The target was a DUF4352 domain-containing protein from Halorubraceae.

Target sequence: MRRRRLLVLLAALGLGGGGVWATTDPPLPAREQIPEPTERPSTDTATATATATATPVPEYSETKTYGGKSLTVAAPETRRTLKFEDETVTAEDGSVFLLLKLTTTNVGDQSMNVPSMFGVRTEEGETEIREQYVADSRERILSPERKLFGEVAVYWPEATNGGWLYAEIPADASTVTFVWFFTTRVRDEEDREITYRVPVPD

Starting nanobody sequence: QVQLVESGGGLVQPGGSLRLSCVDSRSNFSYNYKNWYRQAPGKERELVAALASNGGTGYADSVKGRFTISRDNAKNTVYLQMRDLKPEDTAVYYCNLVPRIRGEKDPWGQGTQVTVSS

Computed backbone of the complex, before any changes:
């Protein structure tokens, strides 16, 4: 698989999700939109401990809060290939896929859009991933199964949502900067880049 | 040159219904988040309903079960169906398409007035 196929798949995920589905009668309000609570902060500690086998890997998990939203970036993982239901995608020569577990909680007092704009910066300079968002034209990565982030648009106070994000990075990167591009017109908050310095596993 | 045109507002009695429409002529309509906001006099603008590009929806607590957001991508139109309207729903309603492209700003339209009064 070429880097262009991966980038197209990421963009297609977002575009595909915008199809005809919204014209049908929506289900019950927001209750069915309750976040999937599989990735809570307390779970990170227990899950990581249970999966350690040979050599303990330093756990990465960092939480930042801005504009009434809490976003945790955790569990960096690299793969040469990503398996989907309909194909396997391989990183370009000299690159790998970085996978990150995202968990977000609405810590404000109103319903808000979930975080949806992200990027990754590497040592080769600032390279934004244009039109980067986790979108569900493929709901999950397989082997092992990783549900992708971005299934829901909105969450209410105290609600939590989570999933996985991936990006192609240079194989020799030892760290990357993950960027959360915060933007809102609802609250008296400024647009902001919230950054996470993420170690890349060997 | 962005043209967001809200319509469908009006005066309605408590318990009544209205359907708001918003037309956006931009070519990226199908993959933007579609939002409805409202602003009552002297209050902050608040998010009322949202529709993600993949069809996921969300609503403010105050309107759950009464309001429904939907879209027609062929017509570049997002809708807000409001049922069981209450006096506290009185506000100017705005649609807003949150860009999925960094640095792009969504303009506000003029909005459409909804007044719920006996």
């Amino acid at each position: 698989m070429r880097r262009r196929r991966l980038l197209v798949l990421l963009a297609a995920l977002g575009l595909g999700g915008g199809g005809v589905w919204a014209t049908t009668d929506p289900p019950l309000p927001a209750r069915e939109q309750i976040p999937e609570p599989t990735e809570r902060p307390s779970t990170d500690t227990a899950t990581a401990t249970a999966t350690a086998t040979a050599t303990p890997v330093p756990e990465y998990s960092e939480t930042k809060t801005y504009g009434g939203k809490s976003l945790t970036v955790a569990a960096p993982e690299t793969r040469r290939t990503l398996k989907f239901e309909d194909e396997t995608v391989t990183a370009e020569d000299g690159s790998v896929f970085l996978l990150l577990k995202l968990t977000t909680t609405n810590v404000g007092d109103q319903s808000m859009n979930v975080p949806s704009m992200f990027g990754v910066r590497t040592e080769e300079g600032e390279t934004e991933i244009r039109e980067q968002y986790v979108a569900d034209s493929r709901e999950r990565i397989l082997s092992p199964e990783r549900k992708l982030f971005g299934e829901v648009a909105v969450y209410w106070p105290e609600a939590t949502n989570g999933g996985w994000l991936y990006a192609e990075i240079p194989a020799d990167a030892s760290t990357v900067t993950f960027v959360w591009f915060f933007t809102t017109r609802v609250r008296d908050e400024e647009d902001r880049e919230i950054t996470y310095r993420v170690p890349v596993p060997d | 040159q962005v043209q967001l045109v809200e319509s469908g507002g009006g005066l309605v009695q408590p318990g009544g219904s209205l359907r708001l429409s918003c037309v956006d002529s931009r070519s990226n309509f199908s993959y933007n988040y579609k939002n409805w906001y409202r602003q009552a006099p002297g209050k902050e603008r608040e998010l009322v309903a949202a529709l993600a590009s993949n069809g996921g929806t969300g609503y403010a607590d105050s309107v759950k079960g009464r309001f429904t957001i939907s879209r027609d991508n062929a017509k570049n139109t997002v809708y807000l169906q409001m049922r069981d309207l209450k006096p506290e729903d009185t506000a100017v309603y705005y649609c807003n398409l949150v860009p999925r492209i960094r640095g792009e700003k969504d303009p506000w339209g003029q909005g459409t007035q909804v007044t719920v009064s006996s």

All structures and changes in binding described here are predictions from a computer model of the interface, not measurements.

The first variant carried N35H in CDR1 of the nanobody, and computed binding went down. In the parent sequence, Asn35 made a hydrogen bond to target Asn113, whereas the histidine variant could not be placed reliably on the target. A bulkier, more rigid imidazole may have been unable to reproduce the geometry of this pairing between two amides.

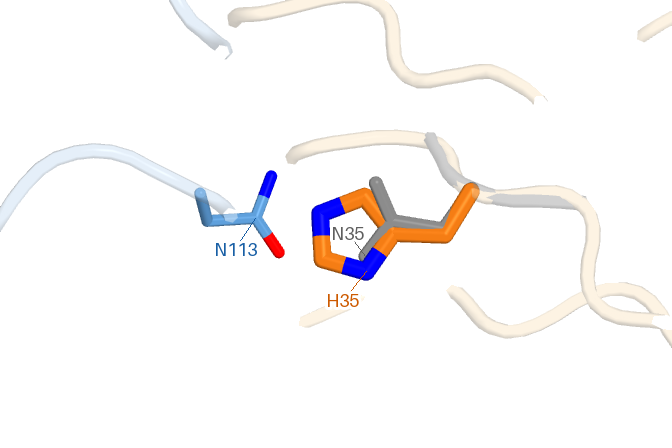
The N35H site beside target Asn113, with the old side chain in gray, the new one in orange and the target in blue. Dashes in these pictures mark polar contacts in a single prediction; a bond that most other predictions lack is treated as absent in the text.

Combining S30L and Y31H in CDR1 left computed binding about the same, so neither was kept. Position 30 had no lasting contact as serine or leucine. Tyr31 had rested against target Leu15, while His31 only grazed target Arg130 in a shifted pose, which suggested that the tyrosine contact was dispensable.

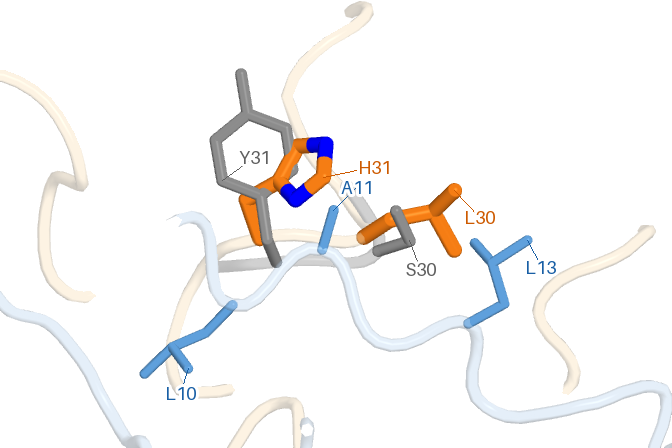
Y31H and S30L, shown with target Leu10, Ala11 and Leu13.

The CDR2 mutation G55Y made no appreciable difference to computed binding and was set aside. Where glycine had lacked a stable partner, the tyrosine lay against target Ser137 and Glu151. The binder moved, however, and its Asn54 lost a hydrogen bond to the backbone of target Gly150, so gain and loss may have cancelled.

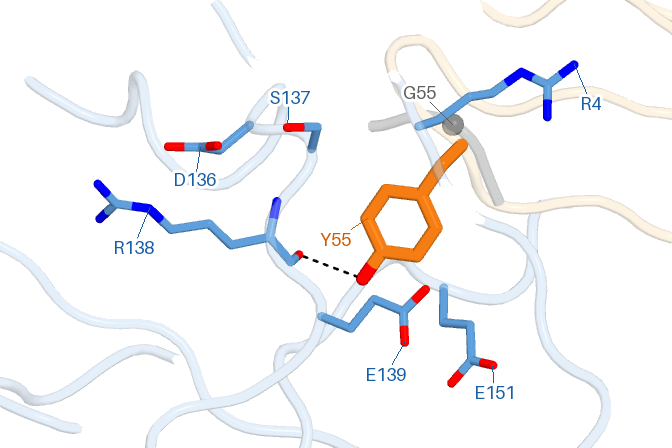
G55Y with target residues including Asp136, Ser137, Arg138 and Glu151.

With A50V and G55I together in CDR2, computed binding fell. Ala50 had lightly touched target Asn113, Ala153 and Val154, and Gly55 had made no consistent contact. No dependable complex emerged for the variant. Either branched side chain could have crowded its surroundings or strained the loop, but their effects could not be separated.

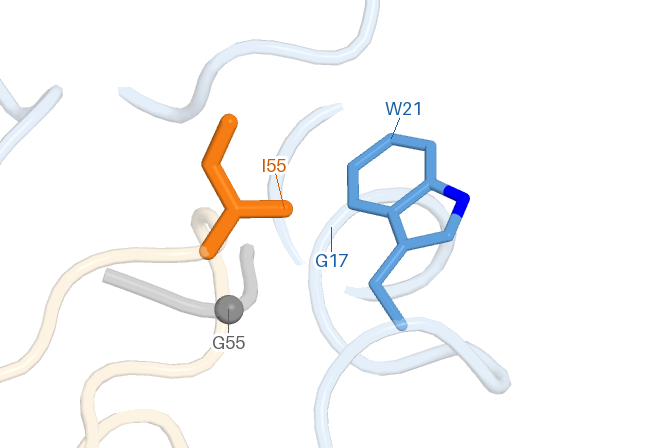
The G55I site, with target Gly17 and Trp21.

R100K, in CDR3, lowered computed binding. Arg100 had packed against target Tyr133, and with lysine the binder's position became uncertain. Since both residues are positively charged, the difference probably lay in arginine's flat guanidinium group, which can stack on an aromatic ring and donate hydrogen bonds in several directions.

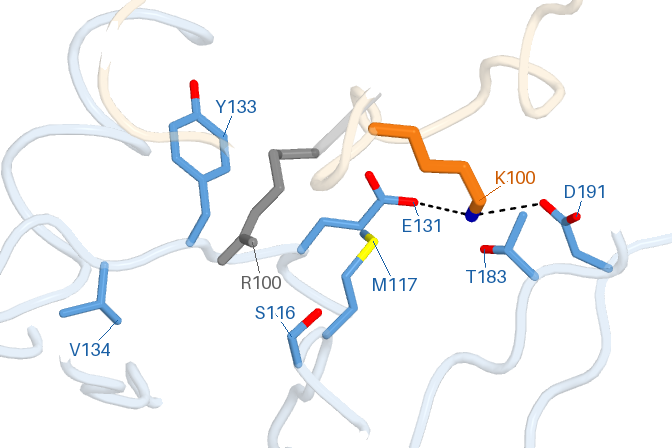
R100K among target residues including Glu131, Tyr133 and Val134.

A variant pairing Y31E in CDR1 with G58P in CDR2 sent computed binding down. Tyr31 had contacted target Leu15 and Gly58 had brushed target Val154, but the variant had no well-defined binding mode. Histidine had already been tolerated at position 31, so the new negative charge or the backbone restriction of proline seemed a likelier cause than the loss of tyrosine itself.

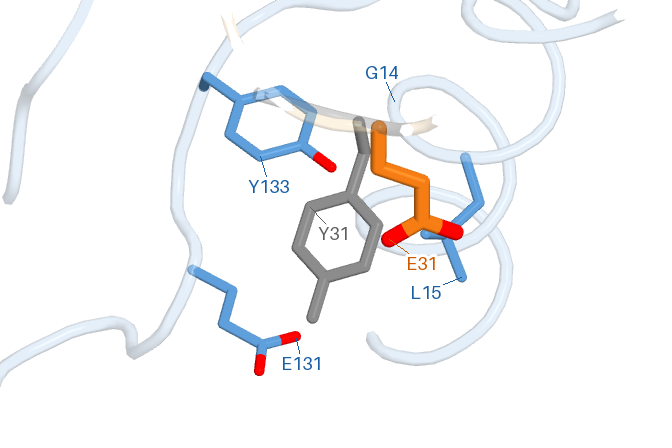
Y31E, drawn with target Gly14, Leu15, Glu131 and Tyr133.

When G56A and T57I were introduced in CDR2, computed binding went up. Gly56 had only skimmed target Glu151 and Ala153, whereas Ala56 settled against target Val152 as the pose adjusted. Position 57 exchanged a marginal contact with target Gln33 for light ones with Val152 and Ala153. Added nonpolar surface plausibly suited these small hydrophobic residues, although neither mutation could be credited alone. Both entered the parent sequence.

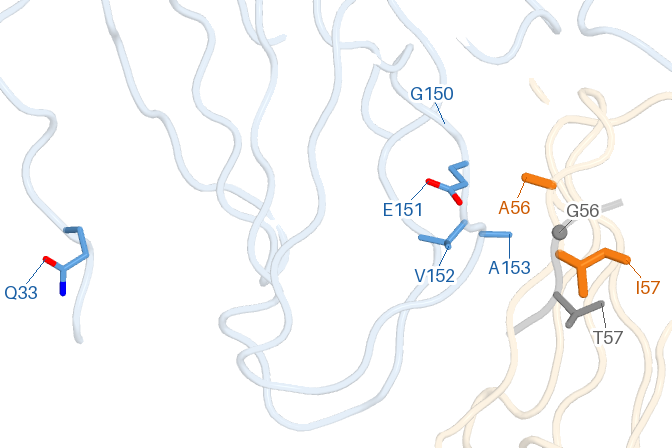
T57I and G56A, with target Gln33 and the stretch from Gly150 to Ala153.

The CDR1 mutations F29S and N32F raised computed binding sharply. Position 29 had no persistent contact before or after. Asn32 had scarcely reached target Ser116 and Met117, but Phe32 packed against both, and an aromatic ring is a good partner for methionine's polarizable side chain.

The binder also shifted. Its Asn96 gained a hydrogen bond to target Arg185, and its Lys105 lay along that arginine while bonding to the backbone of target Thr184. A hydrogen bond from binder Glu44 to target Gln110 was lost. The contacts pointed toward Phe32, though Ser29 might have helped by reshaping the loop, and both were carried forward.

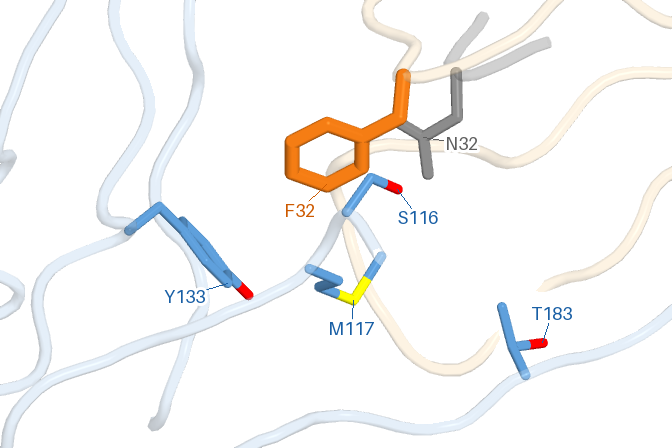
N32F with target Ser116, Met117, Tyr133 and Thr183.

Against this new parent sequence, Y31K in CDR1 with V98R in CDR3 caused a steep drop in computed binding. Tyr31 no longer had a regular partner, while Val98 sat just within reach of target Asn113 and Thr183. The variant could not be positioned with confidence. A long, charged arginine may have fitted poorly in the valine's space, but an effect of Lys31 could not be excluded.

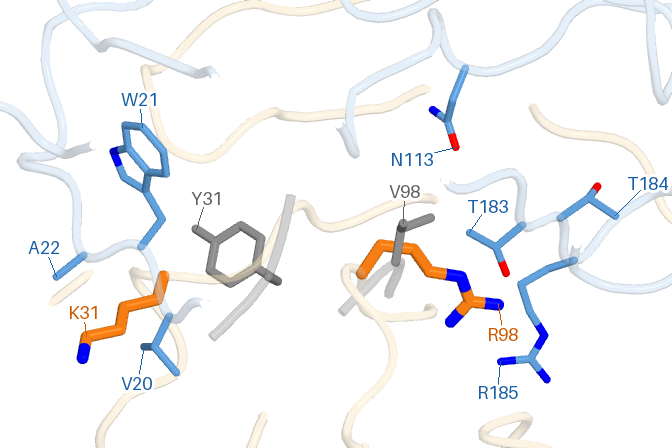
V98R and Y31K, with target residues including Trp21, Asn113, Thr183 and Arg185.

G55V and G58D, both in CDR2, took computed binding far down. Gly55 had been in glancing contact with target Leu28 and Pro29, and Gly58 with target Ala153 and Val154. No reliable complex was obtained. Possible causes included a carboxylate next to nonpolar target residues and the loss of backbone conformations open to glycine.

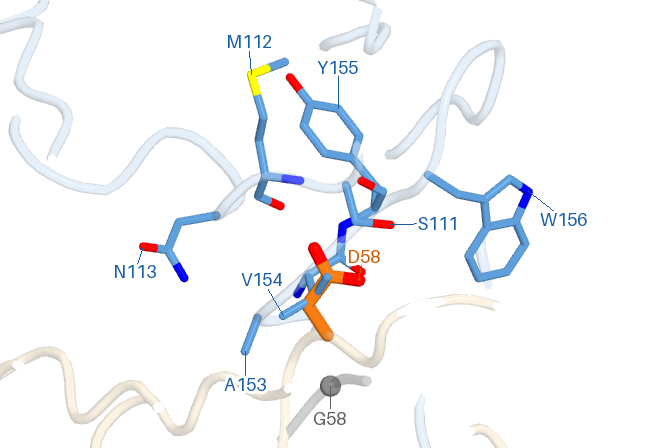
G58D with target residues including Asn113, Ala153, Val154 and Trp156.

F32N and A56G restored two starting residues, and computed binding fell a long way. Asn32 hydrogen-bonded to target Ser116 but did not replace the ring's packing on Ser116 and Met117. Ala56 had been lying against target Glu151 and Val152, whereas glycine merely grazed Ala153. As the pose changed, binder Asn96 and Lys105 lost their hold on target Thr184 and Arg185. Ser29 and Ile57 were thus insufficient to preserve the earlier gains without Phe32, Ala56 or both.

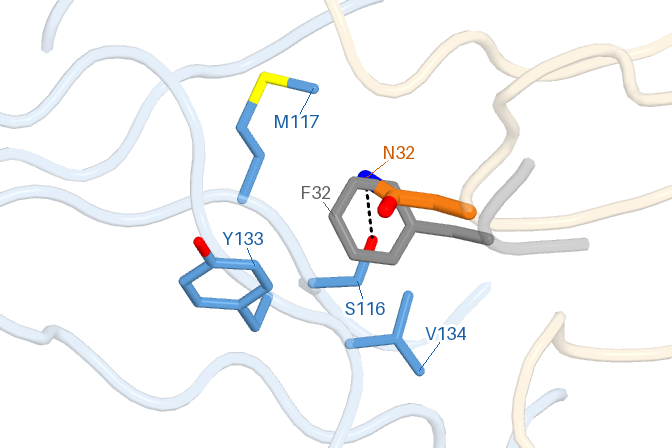
F32N beside target Ser116, Met117, Tyr133 and Val134.

For the variant with N35K in CDR1 and I57E in CDR2, computed binding was much lower. Asn35 had supplied the hydrogen bond to target Asn113, and Ile57 had lightly met target Val152 and Ala153. The variant's placement was unresolved. Both mutations brought charge to uncharged partners, and the result agreed with a need for asparagine at position 35 without isolating it.

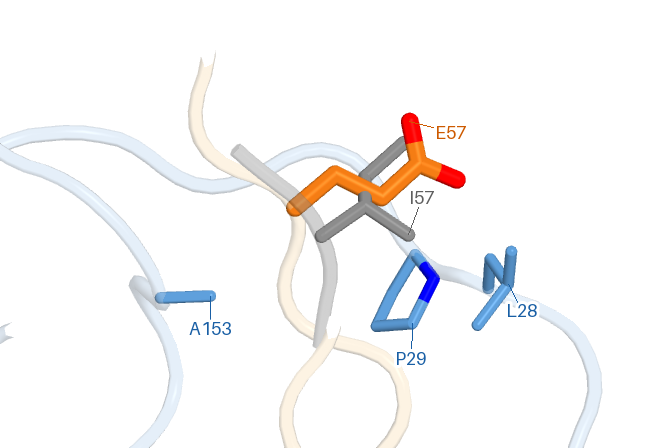
I57E, shown with target Leu28, Pro29 and Ala153.

After N54Y in CDR2, computed binding stayed roughly level. The hydrogen bond from Asn54 to the backbone of target Gly150 gave way to tyrosine packing against target Val134. Elsewhere, binder Glu44 regained its bond to target Gln110, and binder Ala56 lost contact with target Glu151. These exchanges appeared to balance, and the parent sequence was retained.

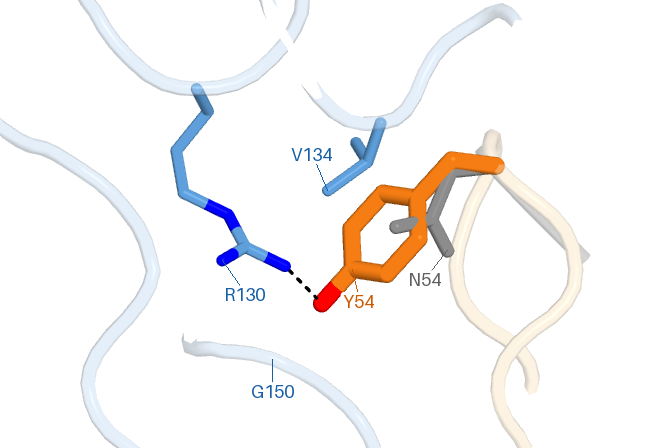
N54Y with target Arg130, Val134 and Gly150.

Making F32L in CDR1 alongside D106N in CDR3 greatly reduced computed binding. Phe32 had covered target Ser116 and Met117, and Asp106 had used its backbone to hydrogen-bond to target Arg185. The variant yielded no trustworthy arrangement. Leucine may have been a poor substitute for the flat ring, or removing a negative charge near that arginine may have hurt, even though asparagine offers the same backbone.

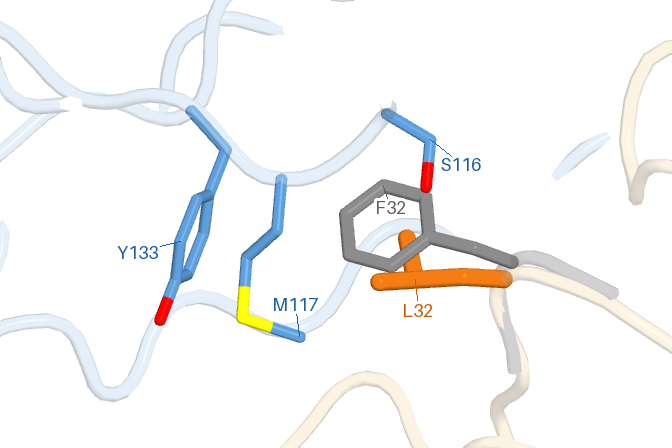
The F32L site, with target Ser116, Met117 and Tyr133.

Y33F removed a hydroxyl group from CDR1, and computed binding rose. Tyr33 had packed against target Asn113, Ser116 and Ala153 and hydrogen-bonded to the backbone of Val114. Phe33 gave up that bond, kept the packing and also reached target Tyr133.

In the altered pose, binder Ala52 met target Tyr133, binder Ser53 bonded to that residue's backbone, and binder Asn54 bonded to target Ser137. Packing of binder Tyr37 on target Arg185 and of binder Ala56 on target Glu151 disappeared. Losing the hydroxyl may have freed the ring to settle differently, drawing CDR2 toward Tyr133. The mutation joined the parent sequence.

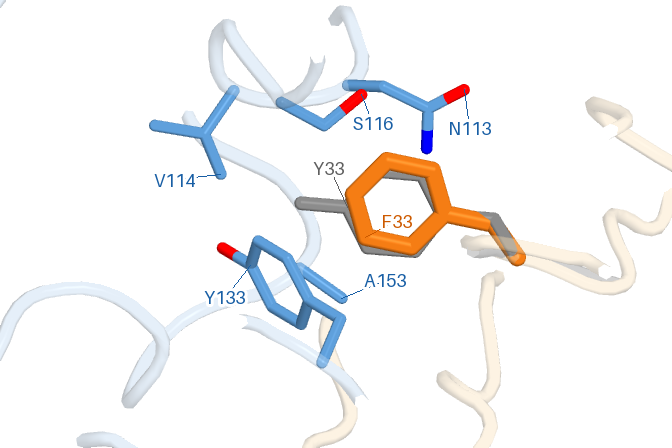
Y33F among target Asn113, Val114, Ser116, Tyr133 and Ala153.

With S53Y in CDR2, computed binding dropped heavily. Serine's hydrogen bond to the backbone of target Tyr133 was replaced by faint contacts with target Ala135, Asp136 and Ser137. The binder shifted, and its Phe33, Ala52 and Asn54 all lost their packing on Tyr133. New contacts from binder Asn96 and Trp108 around target Arg185 and Val186 did not compensate. The large ring probably pried apart a region where serine had fitted closely.

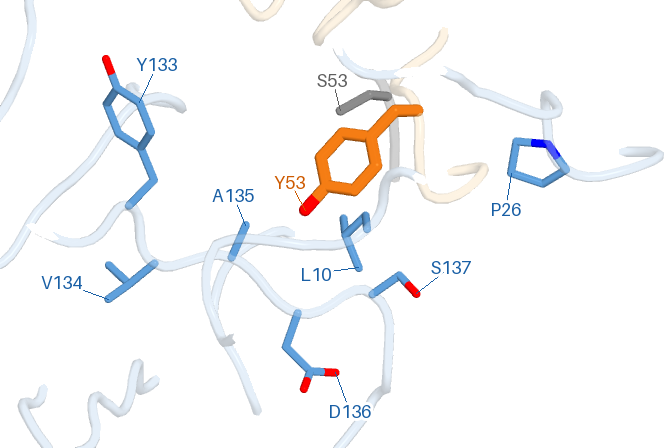
S53Y with target residues including the stretch from Tyr133 to Ser137.

The best design overall carried F29S, N32F, Y33F, G56A and T57I. Its computed binding was far above that of the starting nanobody, and its interface was predicted with confidence.

Final sequence: QVQLVESGGGLVQPGGSLRLSCVDSRSNSSYFFKNWYRQAPGKERELVAALASNGAIGYADSVKGRFTISRDNAKNTVYLQMRDLKPEDTAVYYCNLVPRIRGEKDPWGQGTQVTVSS

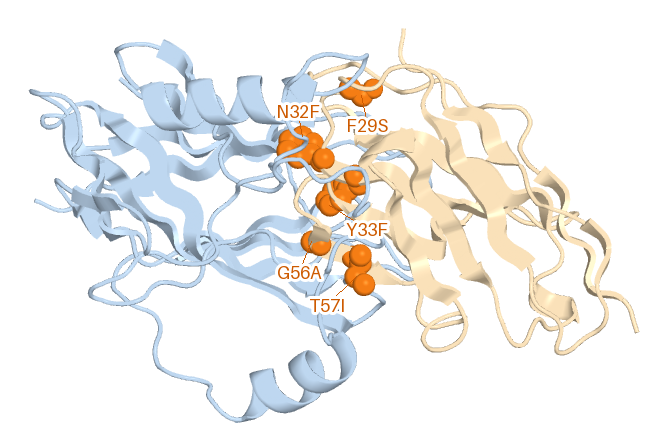
The whole final complex, with the target in pale blue, the binder in pale orange and side chains that differ from the start as orange spheres.

The predictions favored a binder with phenylalanines at positions 32 and 33, covering the target surface formed by Asn113, Ser116, Met117, Tyr133 and Ala153. Around these rings they favored compact polar residues, with Asn35 bonding to target Asn113 and Ser53 to the backbone of target Tyr133. The nonpolar pair Ala56 and Ile57 suited target Val152 and Ala153, with Ile57 also making a backbone-to-backbone hydrogen bond to Ala153.

CDR3 supplied much of the polar recognition. Arginine was preferred to lysine at position 100, where it bonded to the backbone of target Arg130, Gln132 and Tyr133. Binder Arg102 formed salt bridges with target Glu126, Glu128 and Glu193, binder Lys105 paired with target Asp191, and binder Asn96 bonded to target Arg185. Framework residues Tyr37, Leu47, Lys64 and Trp108 added packing, although neither they nor those three CDR3 residues were mutated.

The predictions disfavored histidine at position 35 and a bulky ring at 53, while tyrosine at 54 or 55 brought no net gain. On the weaker evidence of paired mutations, they also argued against losing the ring at 32, replacing Gly58, or placing charge at 35, 57 or 98.